# An antibody Fv against a Pseudomonas integron cassette protein

The target is an integron gene cassette protein from Pseudomonas.

Target sequence: MEAVMKLKILALCSLALASTMATAESLSEMYPGPWRSGPSQSITKALAEQGVEGCKKYRYRVAAKSESEFLVYCYRGGDAKSAYMVWPNIHKVLGPYQPDSSL

The binder is an antibody Fv, with residues numbered sequentially along each chain rather than by an antibody convention.

Starting design: VH: EVQLVQSGAEVKKPGSSVKVSCKASGGTARVYVDSWVRQAPGQGLEWMGGILNPMGNINYAQKFQGRVTITADESTSTAYMELSSLRSEDTAVYYCARLEVSPDGLSVSWGQGTLVTVSS VL: NFMLTQPHSVSESPGKTVTISCTRSSGNIGHSGVYWYQQRPGSAPTTVIYRNDKRPSGVPDRFSGSIDSSSNSASLTISGLKTEDEADYYCQSDDRSTQQTVFGGGTKLTVL

The two are predicted to dock like this:
């Protein structure tokens, strides 16, 4: 409900609803889990190299289709505050994104 | 090497909207960001926003927030940018660009550009 | 957001070396990666450097990128200049805190 409401709000143009349907892949299919607790030496290094702040405590999932790709949730005060996609082997981080509460 | 082919040039009146398409072919990456960048005549490159595939996360440039809508259709490998409430200063070449992420590295490819002319 | 400042124009003779600067107004240059694009007249941009100092396949090794933390700047260096290098060059980096992408104003390189 909340995710659909956010997309409807962002869709001040009706075309956003069609885009949402076309791009709606399940995060649990992309990152099936389990959640693993940091620190991982490689993930921590990649986050530092890319200037990511506020991610001292994190959990991560490995991508279903690549053992070199991780979904990382950064925590403050017990809550996930930001999400990143991390590829340590090529020194790349995408984000921040809003953590999805369904995970 | 992904190839990006954009829709053709458009002439629009002030107050109308334009929707530019960007069809990708030859790409192999599962994770990529499709970005939209415009260039007014004689001016530099200006970022408008981008969408992360396949997660669908979208970021818009603050300047265009509320006027730009970025979408993607994975079934046709096509990204779209729609700009509403057009003004004469929106006359520009509009580019799509794709950042592909793979285990072996990054690549950035650019579309050929789409001229949008806004005139009365 | 921060700004990326480039010189408006630079020129140099064939066979020589030119350096194009890109200075970041706030935050640390290079942390989110600096990208360099070449745009020849009438053409779409192409990528010559990604993530500070990496070359895409097919870009000659006479193109190089570097970071200078002390001046908070990135540089694109082109050695062995050729007339085909005459183009506009743009630097680009991201502001991770605001999720914005920022381009420099561009530098026109003339090869005399």
């Amino acid at each position: 409900m909340e995710a659909v409401m956010k997309l409807k709000i962002l869709a001040l143009c009706s075309l956003a609803l069609a885009s949402t349907m076309a791009t709606a892949e399940s995060l649990s299919e992309m990152y099936p889990g389990p959640w693993r607790s940091g620190p991982s030496q490689s993930i921590t290094k990649a986050l530092a190299e890319q200037g990511v702040e506020g991610c001292k405590k994190y959990r991560y999932r490995v991508a279903a289709k690549s053992e070199s790709e991780f979904l990382v949730y950064c925590y403050r005060g017990g809550d996930a505050k930001s999400a990143y996609m991390v590829w340590p082997n090529i020194h790349k981080v995408l984000g921040p994104y809003q953590p999805d509460s369904s995970l | 090497e992904v190839q990006l082919v954009q829709s053709g040039a458009e002439v629009k009146k002030p107050g109308s909207s334009v929707k530019v398409s960007c069809k990708a072919s030859g790409g192999t990456a599962r994770v990529y960001v499709d970005s939209w960048v415009r260039q007014a005549p004689g001016q530099g490159l200006e970022w408008m926003g981008g969408i992360l595939n396949p997660m669908g996360n979208i970021n818009y440039a603050q300047k265009f927030q509320g006027r730009v809508t970025i979408t993607a259709d994975e079934s046709t490998s096509t990204a779209y940018m729609e700009l509403s409430s057009l003004r004469s200063e929106d006359t520009a070449v509009y580019y799509c660009a794709r950042l592909e992420v793979s285990p072996d590295g990054l690549s950035v490819s650019w579309g050929q550009g789409t001229l949008v002319t806004v005139s009365s | 957001n921060f700004m990326l400042t480039q010189p408006h124009s630079v020129s140099e003779s064939p066979g020589k070396t030119v350096t194009i600067s890109c200075t970041r107004s706030s935050g640390n240059i290079g942390h989110s990666g600096v990208y360099w694009y070449q745009q020849r007249p009438g053409s779409a941009p192409t990528t010559v450097i990604y993530r500070n100092d990496k070359r895409p396949s097919g870009v000659p090794d006479r193109f190089s990128g570097s970071i200078d933390s002390s001046s908070n700047s990135a540089s694109l260096t082109i050695s062995g200049l050729k007339t085909e290098d005459e183009a506009d060059y743009y630097c680009q980096s991201d502001d991770r805190s605001t999720q914005q992408t920022v381009f420099g104003g561009g530098t026109k390189l003339t090869v005399l």

The site centers on target strands carrying M85, W87 and K92, bordered by helical residues such as L27, M30 and Q50 and by loops bearing K65, I90, P96 and Y97. All the complexes here are models, so every binding outcome is a prediction rather than a measurement. Each mutant is made from, and compared with, the best design so far, called the template.

## CDR-L3 and CDR-H2, from target P96 to M30

The first mutation is Q to L at light-chain position 99, where glutamine lies against target P96 and hydrogen-bonds to its backbone. The mutant ranks about the same, and the template stays. In a shifted pose, leucine keeps the P96 contact without the hydrogen bond, suggesting that this bond contributes little.

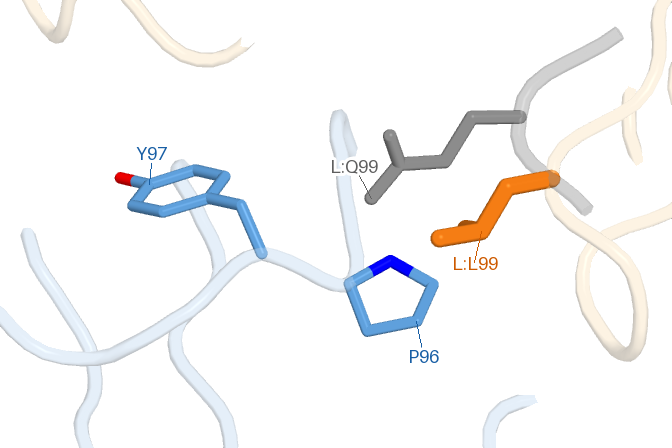
Light-chain Q to L at position 99 is shown by target P96 and Y97, with the old side chain gray, the new one orange and target residues blue. Dashes in these pictures mark polar contacts in a single prediction; the text counts only contacts that most of the models share.

Heavy-chain P54 rests against target M30. Changing P to A at position 54 leaves the ranking essentially unchanged, and proline is retained. The pose shifts and alanine touches both M30 and M85, while heavy-chain R30 gains a salt bridge to target E25 and heavy-chain M55 reaches target Y97. A lone methyl group may bury too little surface to matter.

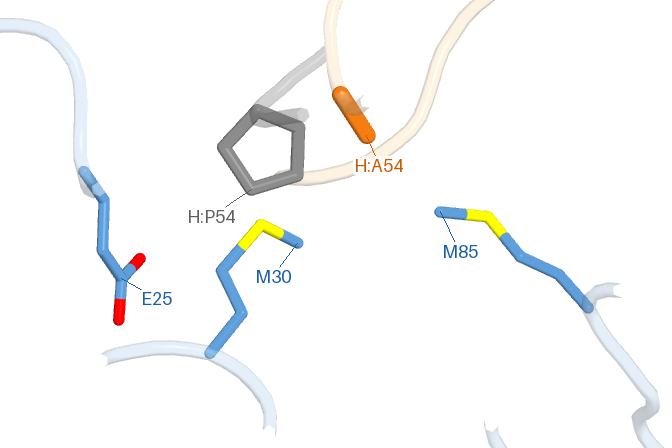
Heavy-chain P to A at position 54 appears with target E25, M30 and M85.

Next, the same proline against target M30 is changed from P to V at heavy-chain position 54. This mutant ranks far better and becomes the template. Valine touches M30 and M85, again in a shifted pose. Heavy-chain R30 trades target E69 for E25 and nears the positive charge of target K65, while heavy-chain M55 trades target M85 for Y97. Alanine gains much the same contacts, so the likely difference is that branched valine fills the space between the target methionines more snugly.

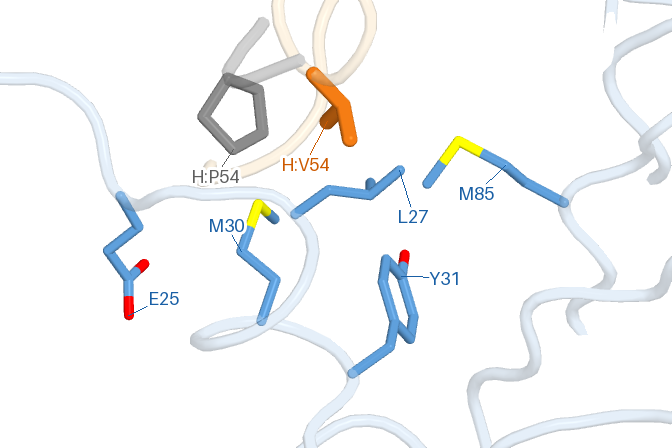
Heavy-chain P to V at position 54 is drawn among target L27, M30, Y31 and M85.

## CDR-H3 beside target I90

The mutation D to I at heavy-chain position 104 replaces an aspartate that only grazes target I90. It is predicted to weaken binding greatly and is dropped. Isoleucine engages I90 no better. Heavy-chain R30 regains target E69, but heavy-chain M55 loses target L27 and light-chain R96 loses target V52. Perhaps a branched hydrophobic residue disturbs the loop while burying little in return.

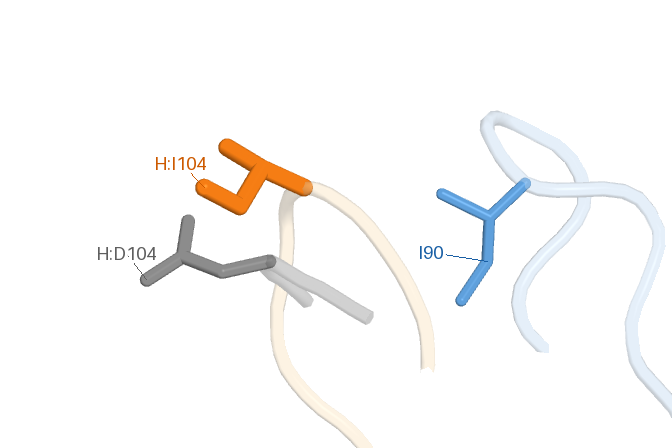
Heavy-chain D to I at position 104 is shown with target I90.

The neighboring glycine also just brushes target I90. With G to D at heavy-chain position 105, the design ranks higher and takes over as template. The aspartate remains at the margin of I90, and heavy-chain P103 loses its backbone hydrogen bond to target N89. These contacts do not explain the gain, though replacing glycine might steady the loop.

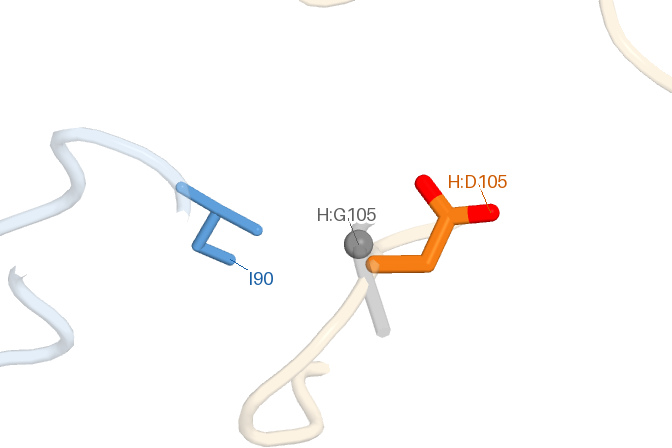
Heavy-chain G to D at position 105 appears beside target I90.

## The central strands and their flanks

Light-chain R96 hydrogen-bonds to the backbone of target Q50, V93 and G95, and leans on V52 and V93. Changing R to Q at position 96 makes no appreciable difference to the ranking, so arginine stays. Glutamine keeps only the G95 bond, and light-chain Q99 now touches that glycine too. Arginine's network may barely repay the cost of desolvating and ordering a long, charged side chain.

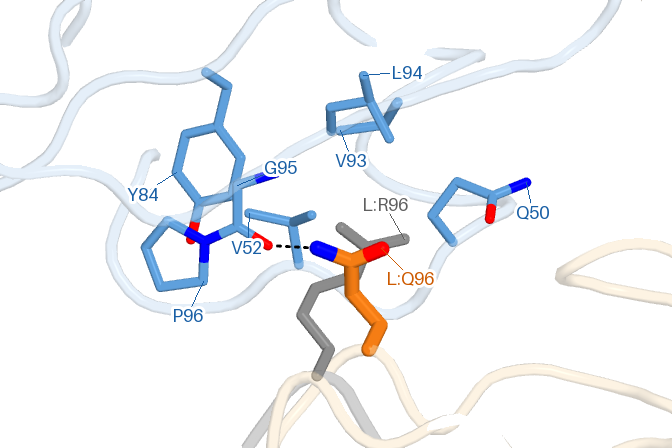
Light-chain R to Q at position 96 is shown among target Q50, V52, V93 and G95.

The next mutant combines heavy-chain V to L at position 31, V to L at 54, M to L at 55 and N to V at 57. On the target, the old residues touch M85 and W87, M30 and M85, L27 and Y97, and Y97, respectively. The combination ranks far lower and is set aside. The model cannot place this Fv reliably, so there are no new contacts to read. Crowding of the hydrophobic patch is plausible, but no single mutation can be blamed.

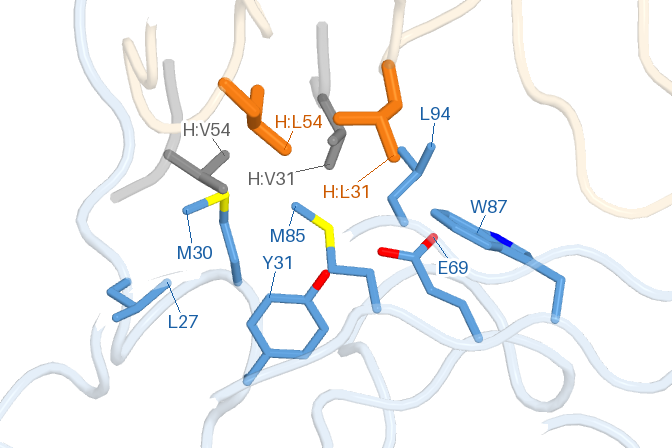
Heavy-chain V to L at positions 31 and 54 is drawn with target L27, M30, M85 and W87.

Another combination joins heavy-chain L to H at position 52 and L to Y at 106 with light-chain Y to R at 35 and R to I at 51. In the template, heavy-chain L52 touches target Y97, and heavy-chain L106 touches target I90 and K92. Light-chain Y35 hydrogen-bonds to that lysine, and light-chain R51 to the backbone of that isoleucine. The mutant is expected to be a much weaker binder and is not kept.

In the shifted pose, histidine meets target M85 and hydrogen-bonds to Y97. The new tyrosine and isoleucine both lose target I90, resting on K92 and H91 respectively, and the new arginine sits near K92. Charge repulsion and the lost hold on I90 are likely costs, though their effects cannot be separated.

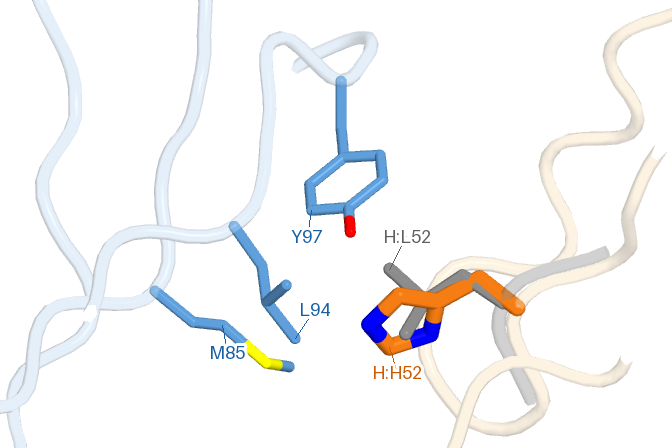
Heavy-chain L to H at position 52 appears with target M85, L94 and Y97.

Back at light-chain position 99, Q to F replaces a glutamine that now simply rests on target P96. The mutant ranks far worse, leaving the template in place. Phenylalanine still touches P96, while light-chain R96 loses target V52. Since leucine is tolerated in the starting design, the ring's bulk seems a likelier problem than hydrophobicity.

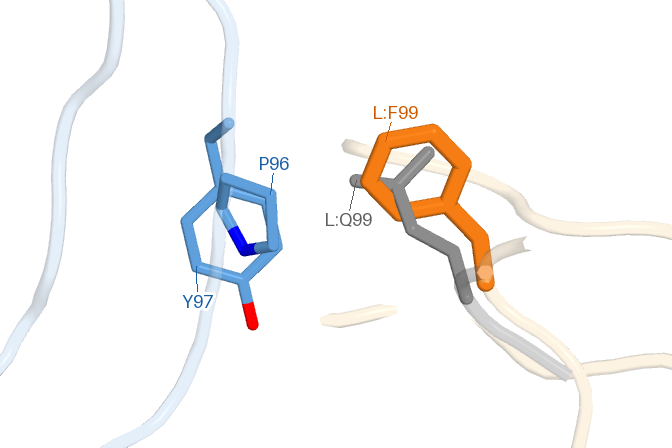
Light-chain Q to F at position 99 is shown by target P96 and Y97.

## The heavy chain around target W87 and K65

Heavy-chain V101 sits against target W87. Swapping V to T at position 101 is predicted to destabilize the complex substantially, so valine remains. Threonine still meets W87, heavy-chain P103 recovers its bond to target N89, and light-chain R51 moves its packing from target I90 to H91. With side-chain shape nearly conserved, the probable penalty is a hydroxyl in a nonpolar setting.

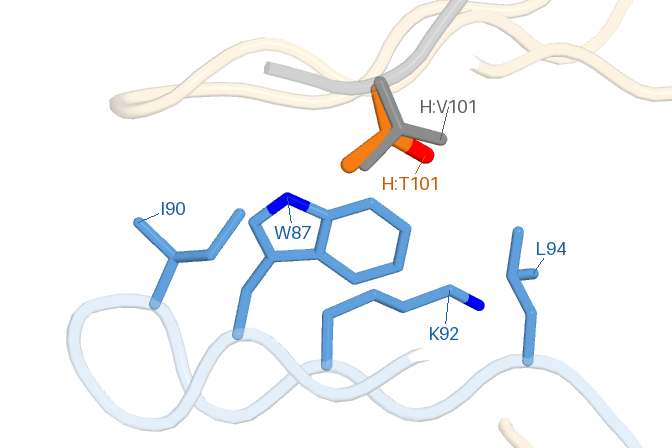
Heavy-chain V to T at position 101 is drawn with target W87, I90, K92 and L94.

The mutation P to M at heavy-chain position 103 replaces a proline in contact with target S66. This design ranks much lower and is dropped. Methionine keeps S66 and adds a backbone hydrogen bond to target N89, so lost contacts are not the explanation. Proline may be holding CDR-H3 in a useful shape.

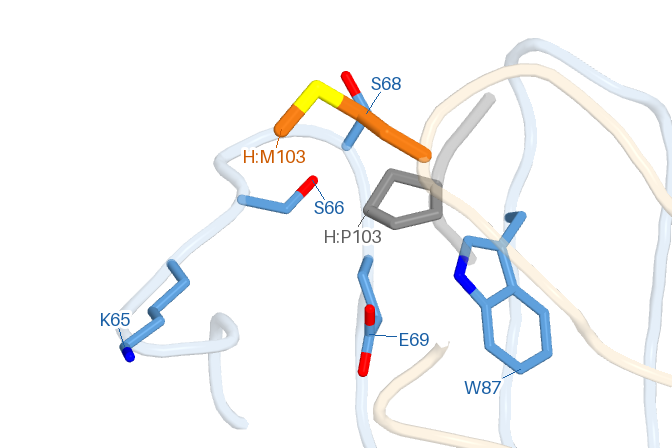
Heavy-chain P to M at position 103 appears with target K65, S66, S68, E69 and W87.

Heavy-chain R30 forms a salt bridge with target E25 and lies against M30 and the like-charged K65. With R to W at position 30, the mutant ranks worse, and arginine is retained. Tryptophan touches the same residues and hydrogen-bonds to E25. Losing the salt bridge apparently outweighs any relief from repulsion by K65.

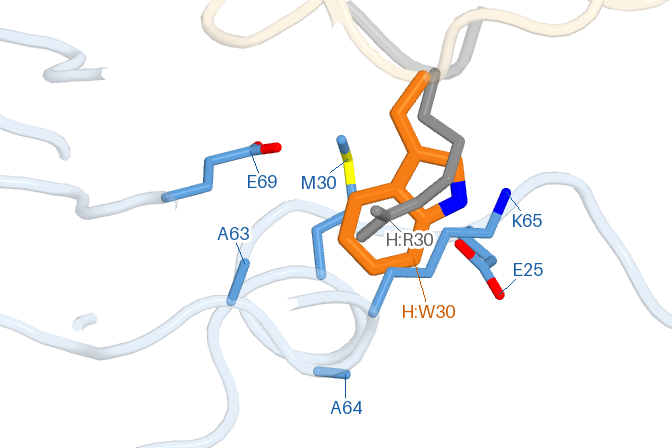
Heavy-chain R to W at position 30 is shown with target E25, M30, K65 and E69.

## CDR-L1 and the edges of the interface

Light-chain S32 makes only glancing contact with target Q50 and K92. Changing S to G at position 32 is predicted to strengthen binding, and this mutant becomes the template. A backbone hydrogen bond to target Q50 passes from light-chain H31 to the new glycine, whose flexibility may allow a more comfortable geometry.

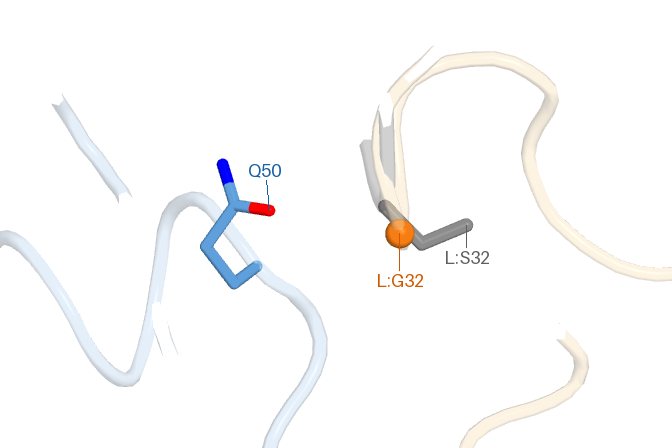
Light-chain S to G at position 32 appears beside target Q50.

The next mutant carries heavy-chain V to E at position 33 and N to P at 53, with light-chain G to A at 30 and Y to L at 35. Beforehand, the valine skims target L94, the asparagine has no persistent target contact, the glycine skims target E49 and Q50, and the tyrosine hydrogen-bonds to target K92. The combination ranks better, and all four mutations enter the template.

Alanine stays as peripheral as glycine, and the other new residues make no lasting contact with the target, so the K92 bond is gone. Heavy-chain M55, however, regains target M85. The benefit may come indirectly through loop shape, and cannot be assigned to any one mutation.

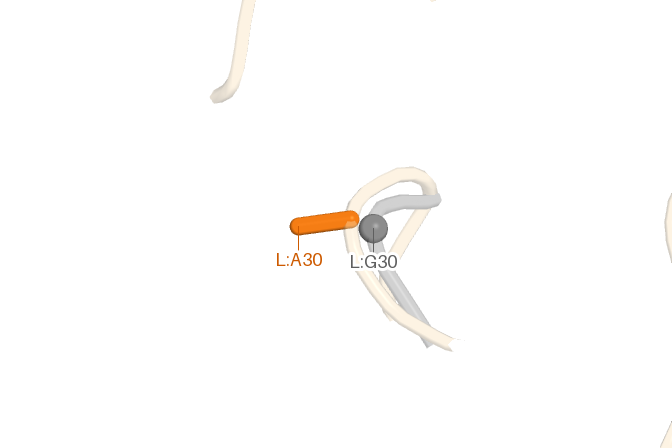
Light-chain G to A at position 30 is shown with no target residue near enough to draw.

The mutation S to R at heavy-chain position 102 replaces a serine on the fringe of target W87 and I90. The mutant ranks about level with the template, which stands. Arginine engages those residues just as lightly, perhaps because its extra length extends into solvent.

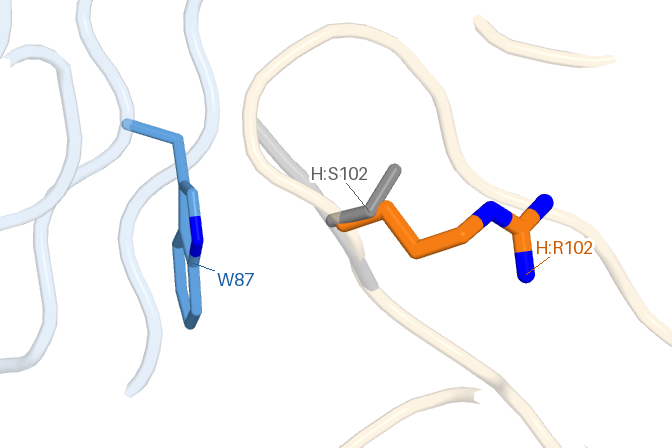
Heavy-chain S to R at position 102 is drawn with target W87.

## The interface as a whole

The best design overall ranks far better than the start and has a confidently predicted interface. It carries heavy-chain E33, P53, V54 and D105, with light-chain A30, G32 and L35.

Final design: VH: EVQLVQSGAEVKKPGSSVKVSCKASGGTARVYEDSWVRQAPGQGLEWMGGILPVMGNINYAQKFQGRVTITADESTSTAYMELSSLRSEDTAVYYCARLEVSPDDLSVSWGQGTLVTVSS VL: NFMLTQPHSVSESPGKTVTISCTRSSGNIAHGGVLWYQQRPGSAPTTVIYRNDKRPSGVPDRFSGSIDSSSNSASLTISGLKTEDEADYYCQSDDRSTQQTVFGGGTKLTVL

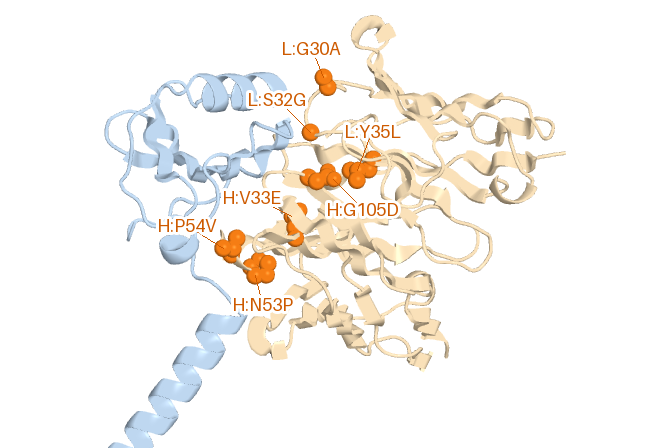
The final complex shows the target in pale blue and the binder in pale orange, with side chains that differ from the start as orange spheres.

The predictions favor closely fitted nonpolar side chains over target M30, M85, W87 and Y97. The clearest cases are valines at heavy-chain positions 54 and 101. Heavy-chain V31, L52, M55 and N57 complete that surface, and heavy-chain L106 and light-chain R51 hold target I90, although these are varied only in groups.

Around this core, the models prefer arginine at heavy-chain position 30 opposite target E25, proline at heavy-chain 103 followed by two aspartates, and glycine at light-chain 32 beside target Q50. The hydrogen bonds of light-chain R96 and Q99 appear to matter less than the structure suggests.

The changes they disfavor are a hydroxyl at heavy-chain 101 against target W87, hydrophobic replacements at heavy-chain 103 and 104, a bulky ring at light-chain 99 and, more tentatively, a positive charge next to target K92.